Designing a minibinder against the sulfur carrier protein ThiS

ThiS is a small protein that carries sulfur for thiamine biosynthesis. The site considered here spans several of its strands and the adjoining loops, including its C-terminal tail.

Target sequence: MIRVNGKEFSWEEGMTVRRLLELKKYAYPRIMIKINGQFVRDENFDTTVIHDGDDVQCIHLMAGG

Starting binder, 87 residues: SSRRERRRLIQRVLDRYFDMILRYQDWEEEEEEEEEEEEEGLEGLTVEQLIALLEEIEEKEDRMSPRQLYYAMTRILARLWEIFQAQ

Computed backbone of the complex, before any changes:
């Protein structure tokens, strides 16, 4: 289990930040993510692995394009 | 160096307002509004000017709805995030 914005969420082996966003169906053009208090750069979403027990915080930025 | 100081400043501002937005954010009600595009006017602003805008929004916090606060803050924070990532 991981926490996403304070709520429990099922974790799967090898889950990336991109995969988490797909599972949550967050298709927003701009999203900021912290894992355990550390920001994840947008360019690293596909390669940043989330581990069991991680605390994940996401915000949607309404700025659009 | 001043470059490190600037990066640390931007980081602190990002942390502060990320936490504020978390408190006002409601993901479930916003899915149908995600395509709004209001970014005009921020591309030429300095980091200091962007911070000043955030501070003005905080000054008005008690006179704005949570949705107005969320909308106003996230557009500015998006620009700061772009600047931070470009470093």
């Amino acid at each position: 289990m991981i926490r996403v914005n304070g709520k429990e969420f099922s974790w799967e082996e090898g889950m990336t930040v991109r995969r988490l966003l797909e599972l949550k169906k967050y298709a927003y053009p701009r999203i900021m993510i912290k894992i355990n208090g550390q920001f994840v750069r947008d360019e690293n979403f596909d390669t940043t692995v989330i581990h069991d027990g991680d605390d994940v915080q996401c915000i949607h930025l309404m700025a659009g394009g | 160096s001043s470059r490190r100081e600037r990066r640390r400043l931007i980081q602190r501002v990002l942390d502060r307002y990320f936490d504020m937005i978390l408190r006002y954010q409601d993901w479930e009600e916003e899915e149908e509004e995600e395509e709004e595009e209001e970014e005009e006017g921020l591309e030429g602003l300095t980091v200091e000017q962007l911070i000043a805008l955030l501070e003005e929004i905080e000054e008005k916090e008690d006179r704005m709805s949570p949705r107005q606060l969320y909308y106003a803050m996230t557009r500015i924070l998006a620009r700061l995030w772009e600047i931070f990532q470009a470093q």

All structures and binding outcomes here are predictions from a modeled interface, not measurements. Each variant is built on the running best and compared with it, and all substitutions are in the binder.

Variant 1 combines Q11L, D15H, Q25A and Y71V. In helix 1, Gln11 packs on target Phe39 and Asp15 salt-bridges target Lys34. Loop residue Gln25 hydrogen-bonds to the target backbone at Cys58 and His60, and Tyr71 in helix 4 meets target Met62. The variant is predicted to engage ThiS more strongly than the starting design and becomes the running best. Leu11 and Val71 keep their partners, Ala25 loses contact, and His15 hydrogen-bonds to Lys34 while packing on Phe39. Better coverage of that aromatic ring may help, though no substitution is isolated.

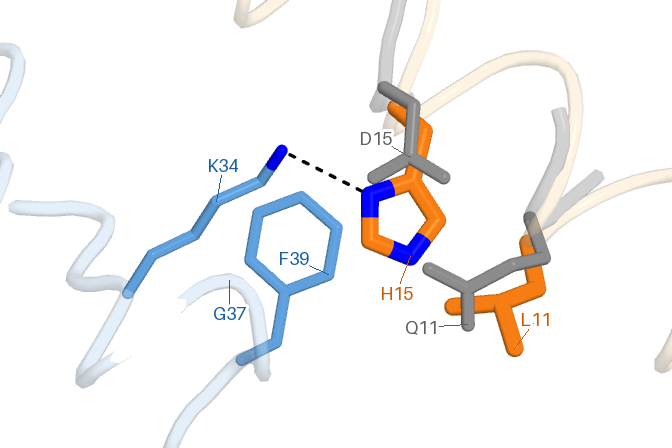
D15H and Q11L near Lys34, Gly37 and Phe39, with old side chains gray, new ones orange and target residues blue. The close-ups each come from a single predicted structure, whose polar contacts are dashed; the text goes by what most predictions agree on, which may be fewer bonds.

Variant 2 carries H15N, L22S, T74A and A78T. His15 contacts target Lys34 and Phe39, and Leu22 lies on target Gln57 and Ile59. In helix 4, Thr74 and Ala78 meet target Leu61. Following these substitutions, ThiS is expected to be bound less well. Asn15 and Ser22 offer hydrogen bonds but give up packing, Ala74 only grazes the target, and Thr78 turns to target Arg30 and Met32. Lost nonpolar contact is a plausible cause.

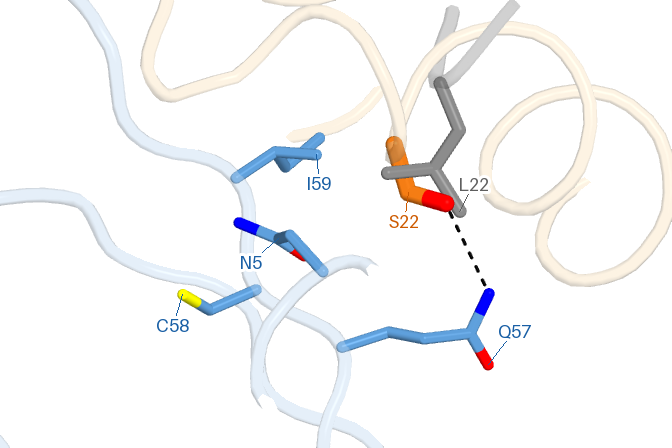
L22S near target Asn5, Gln57, Cys58 and Ile59.

Variant 3 introduces E28L, E37D, R75L and Q85D. Loop residue Glu28 salt-bridges target Lys7, Glu37 has no steady partner, Arg75 brushes target Met62, and Gln85 hydrogen-bonds to target Arg41 and Asp42. Predicted affinity goes down. Leu28 loses the salt bridge, and Asp85, although it pairs with Arg41, puts negative charge beside Asp42. Either could be costly.

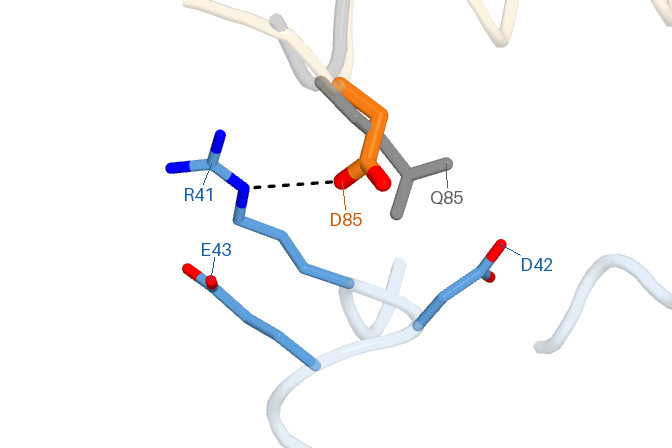
Q85D near target Arg41, Asp42 and Glu43.

Variant 4 makes D19W, I21F, T74Y and W81F. Asp19 salt-bridges target Lys34, Ile21 and Thr74 rest on target Ile59 and Leu61, and Trp81 covers target Met32 and Phe39 through Arg41 while hydrogen-bonding to Asp42. The set is predicted to be strongly unfavorable, and no reliable binding arrangement emerges. The enlarged side chains may crowd the interface, and phenylalanine cannot supply tryptophan's hydrogen bond.

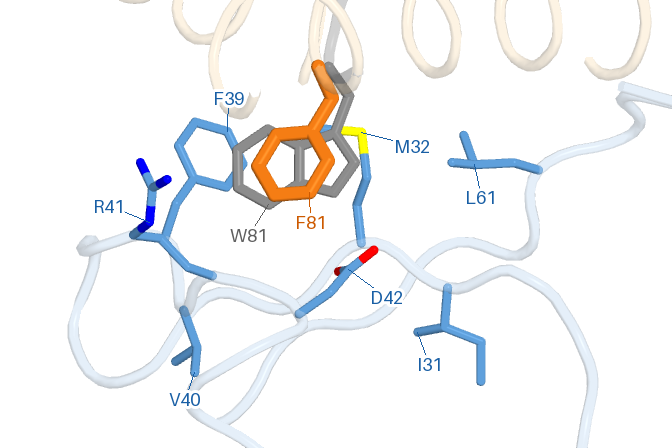
W81F, overlaid on the earlier pose, near target Met32, Phe39, Arg41 and Asp42.

Variant 5 brings D19Y, E28Q, E37Q and Q85R. Asp19 and Glu28 pair with target Lys34 and Lys7, Glu37 lacks a partner, and Gln85 meets target Arg41 and Asp42. This variant is predicted to engage ThiS far less strongly than the running best. Arg85 salt-bridges Asp42, but Tyr19 only hydrogen-bonds to Lys34 and Gln28 loses contact. Removing acids that face target lysines may outweigh the new pairing.

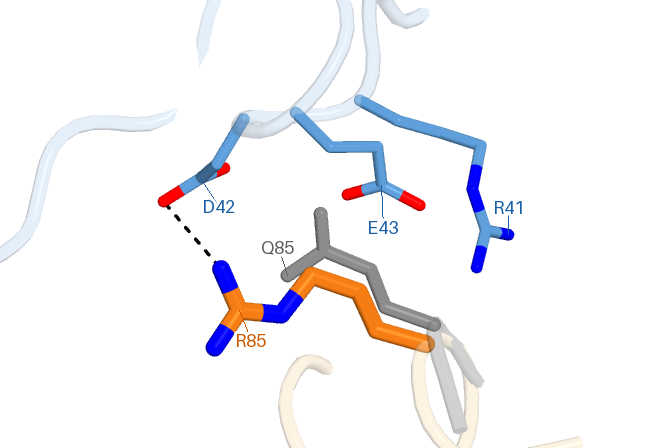
Q85R near target Arg41, Asp42 and Glu43.

Variant 6 is F18R alone. Phe18, in helix 1, sits among target Met32, Lys34, Phe39, Gln57, Cys58 and Ile59. With this substitution, ThiS is expected to be bound far worse, and the model finds no convincing placement for the binder. Arginine probably suffers from bringing positive charge into a largely nonpolar patch next to Lys34.

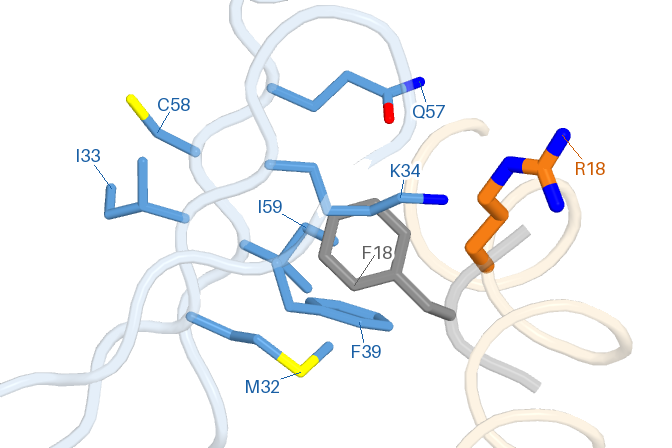
F18R near target Met32, Lys34, Phe39 and Ile59.

Variant 7 is I21L, at a helix 1 position that packs on target Ile59. Predicted affinity stays about level, and the running best stands. Leu21 keeps the contact, suggesting that an equally large aliphatic side chain serves despite different branching.

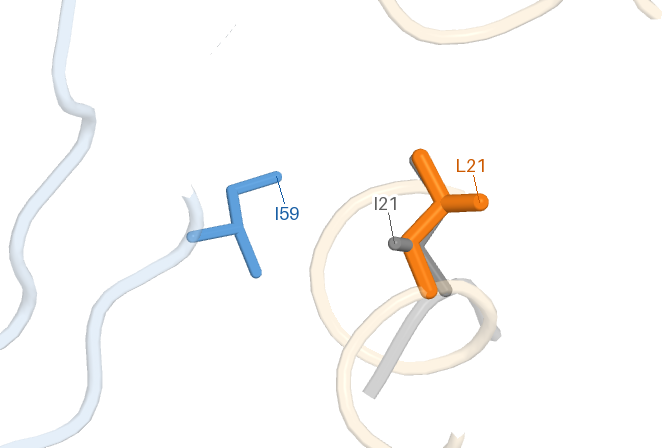
I21L beside target Ile59.

Variant 8 is E34F, at a loop position with no steady target contact. The substitution has essentially no predicted effect and is not kept. Phe34 finds no partner either, so its ring apparently adds nothing to the interface.

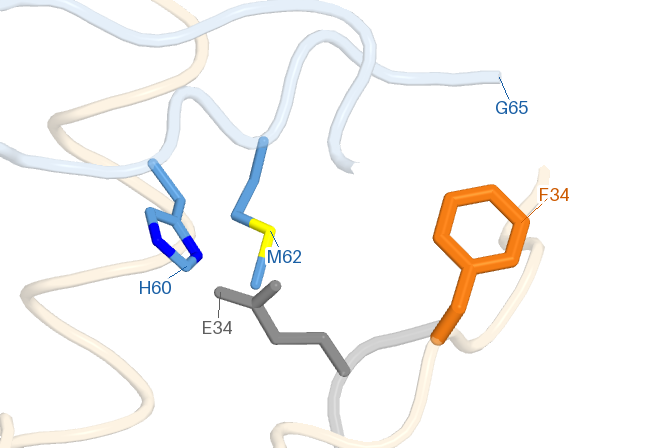
E34F with target His60, Met62 and Gly65.

Variant 9 is E37A, in helix 2, where Glu37 holds no lasting contact with ThiS. The variant is predicted to engage the target about as strongly as the running best, which stays. Ala37 also makes no contact, so this charge seems dispensable.

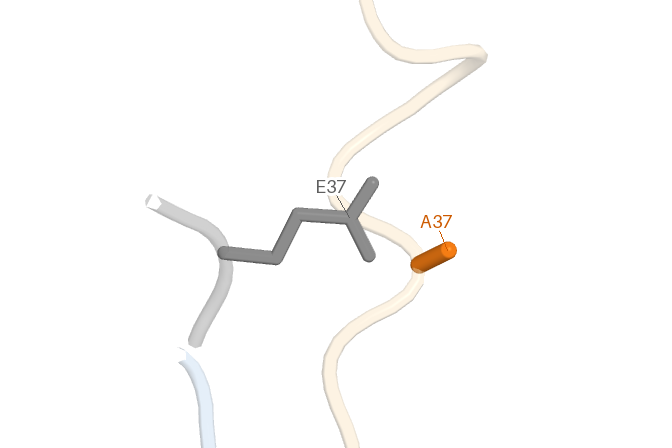
E37A, with the old binder overlaid on the new pose and no target residue close enough to draw.

Variant 10 is E31P, at a loop residue that skims target His60. After the change, ThiS is expected to be bound about as well as before. Pro31 packs on target Tyr28 and binder Glu28 gains a salt bridge to target Lys24, yet these contacts bring no clear benefit, and proline is not adopted.

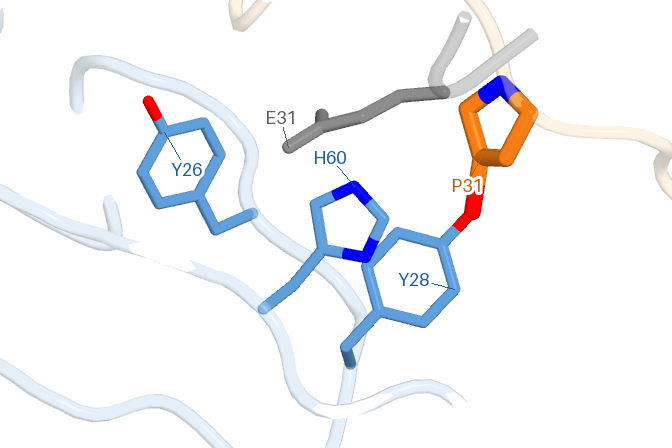
E31P near target Tyr26, Tyr28 and His60.

Variant 11 joins F18Q, E31A, E35R and E37D. Phe18 fills the patch around target Met32, Phe39 and Ile59, while the three glutamates make little or no contact. Predicted affinity falls sharply. Gln18 hydrogen-bonds to target Lys34 and still reaches Ile59 but leaves Met32 and Phe39, and binder Asp19 loses its salt bridge. Given F18R, losing the ring is the likeliest cause.

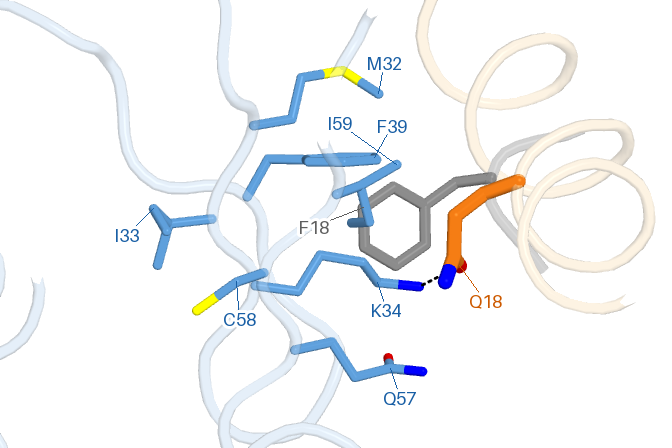
F18Q near target Met32, Lys34, Phe39 and Ile59.

Variant 12 contains H15F, F18M, E37P and E82D. His15 hydrogen-bonds to target Lys34, Phe18 occupies the neighboring patch, Glu37 is unengaged, and Glu82 in helix 4 salt-bridges target Arg30. The combination is predicted to be unfavorable. Met18 retains the ring's partners, Asp82 keeps the salt bridge and Pro37 reaches target Met62, but Phe15 packs without a hydrogen bond. That loss, or a looser fit from flexible methionine, could be responsible.

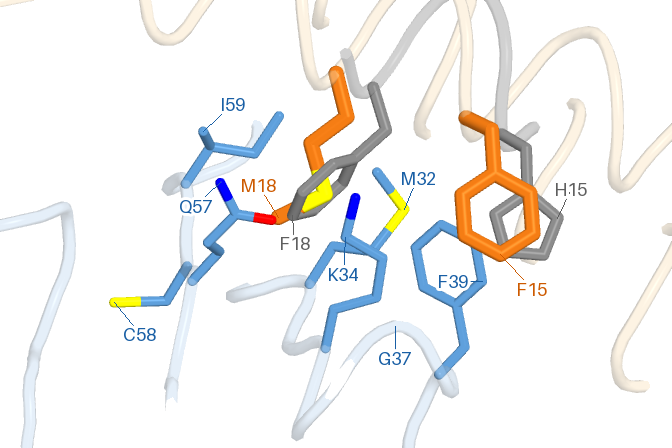
F18M and H15F near target Met32, Lys34, Gly37, Phe39 and Ile59.

Variant 13 is E34R, reversing the charge of a loop residue without a steady partner. The variant is predicted to engage ThiS about as strongly as the running best and does not replace it. Arg34 stays unengaged, as phenylalanine did, suggesting a tolerant position.

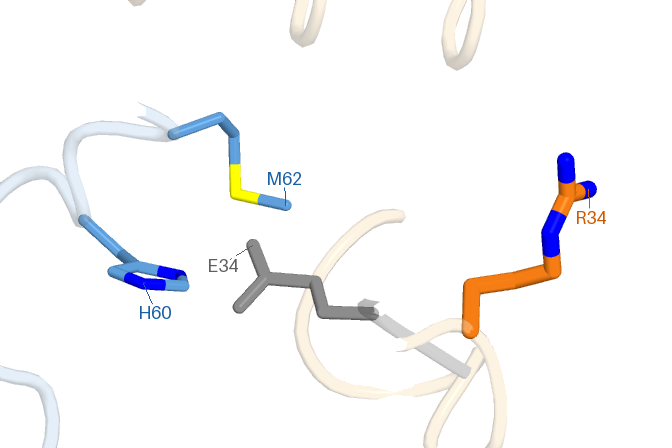
E34R with target His60 and Met62.

Variant 14 groups F18M, L22F, E39A and F84Y. Phe18 and Leu22 both pack on target Gln57 and Ile59, with Phe18 extending to Met32 and Phe39. Glu39 has no partner, and Phe84 brushes target Arg41. Following these changes, ThiS is expected to be bound less well. Phe22 additionally reaches target Asn5, but Met18 misses Met32 and Cys58. Methionine may be an incomplete stand-in for the ring, although neither variant containing it tests it alone.

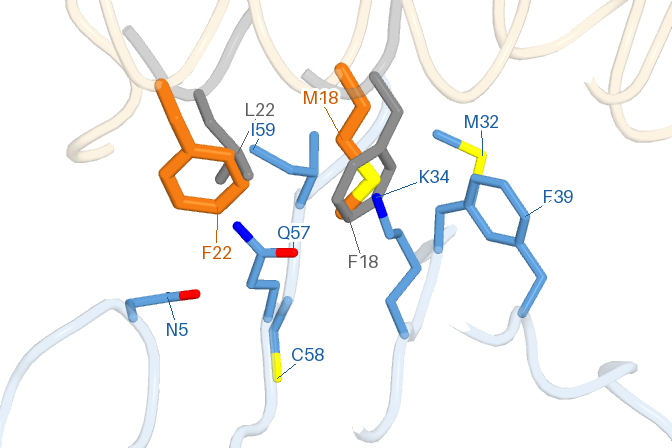
F18M and L22F near target Asn5, Met32, Phe39, Gln57 and Ile59.

Variant 15 comprises F18K, E39R, L77F and E82R. Phe18 lies in its nonpolar patch, Glu39 is unengaged, Leu77 grazes target Ile59 and Leu61, and Glu82 pairs with target Arg30. Predicted affinity drops steeply, with no dependable model of the complex. Lys18 probably shares arginine's problem there, and Arg82 would face a like charge.

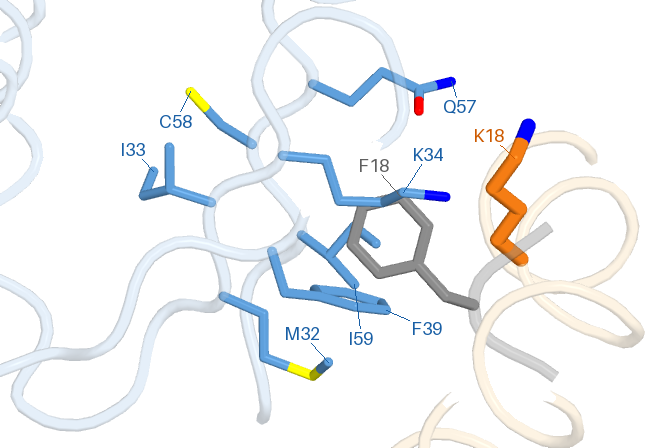
F18K near target Met32, Lys34, Phe39 and Ile59.

Variant 16 is G41M, at a helix 2 position with no steady target contact. The substitution is predicted to be favorable and is carried into the running best. Met41 makes no steady contact itself. However, the backbones of binder Asp26 and Trp27 gain hydrogen bonds to target His60 and Tyr28, and Trp27 packs on target Ile31, while Leu22 leaves target Ile59. Methionine favors a helix more than glycine does and may indirectly settle the preceding loop.

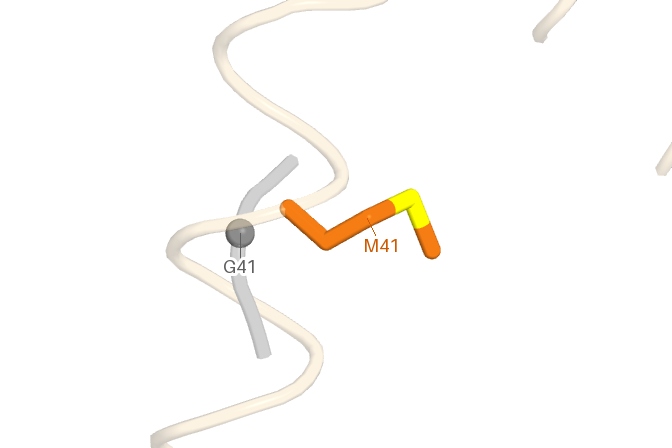
G41M, with no target residue close enough to draw.

Variant 17 applies D26E, E31R, R75Q and E82K. In the running best, Asp26 hydrogen-bonds through its backbone to target His60, Glu31 packs on target Tyr28 and Met62, Arg75 hydrogen-bonds to the Met62 backbone, and Glu82 pairs with target Arg30. The variant is predicted to engage ThiS less strongly. All these contacts fade or vanish, as does Trp27's hydrogen bond to Tyr28, so the cost may be shared.

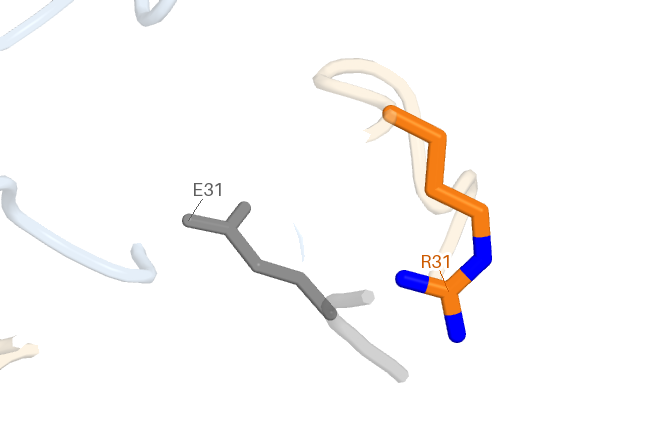
E31R, with the old binder overlaid on the new pose and no target residue close enough to draw.

Variant 18 is I21V, shortening the side chain that rests on target Ile59. With valine, ThiS is expected to be bound worse than by the running best. Val21 still meets Ile59, as Leu22 does again, but the loop contacts gained with G41M disappear. Since leucine was tolerated earlier, side-chain volume here may help position that loop.

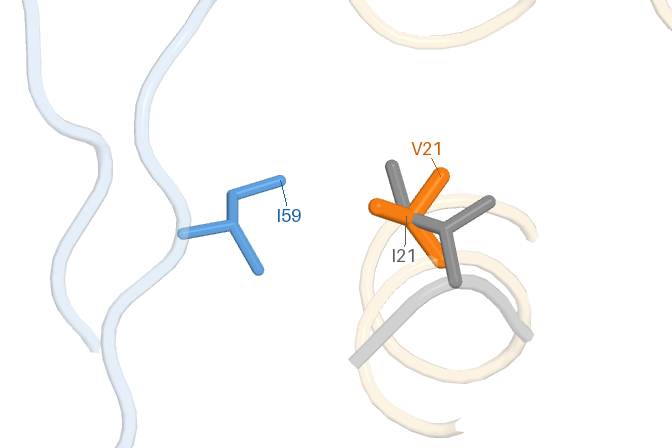
I21V beside target Ile59.

The best design overall is variant 16, carrying Q11L, D15H, Q25A, G41M and Y71V. It is predicted to bind far better than the starting design, with a confidently modeled interface.

Final sequence: SSRRERRRLILRVLHRYFDMILRYADWEEEEEEEEEEEEEMLEGLTVEQLIALLEEIEEKEDRMSPRQLYVAMTRILARLWEIFQAQ

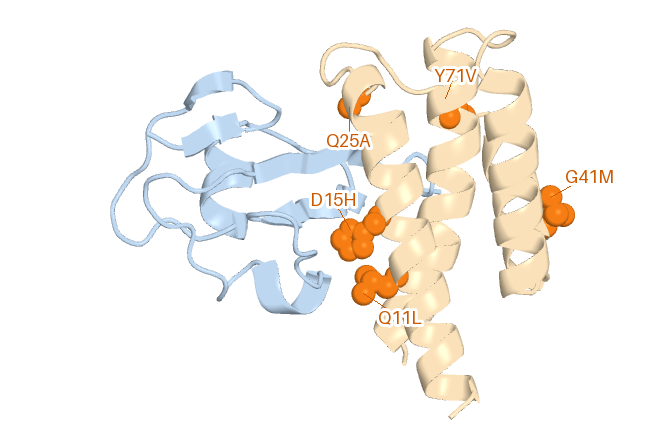
The final complex, with the target pale blue, the binder pale orange and side chains that differ from the start as orange spheres.

The predictions favor nonpolar coverage of target Met32, Phe39 and Ile59, centered on binder Phe18. Every variant replacing that ring fares worse, and those with polar or charged replacements fare far worse. Binder position 21 suits isoleucine or leucine over valine. Leu11, Leu14 and His15 cover target Phe39, while Trp27, Trp81 and the helix 4 residues facing target Leu61 and Met62 extend the interface, although none of these is tested individually.

Around this core, the predictions favor keeping acids at binder positions 19 and 82, opposite target Lys34 and Arg30, and a neutral hydrogen-bonding glutamine at 85, beside target Arg41 and Asp42; this evidence comes from combined substitutions. Methionine is favored over glycine at binder position 41, while single changes at 31, 34 and 37 offer little. The modeled results argue against burying charge at position 18, trimming nonpolar contacts, or enlarging several interface side chains at once.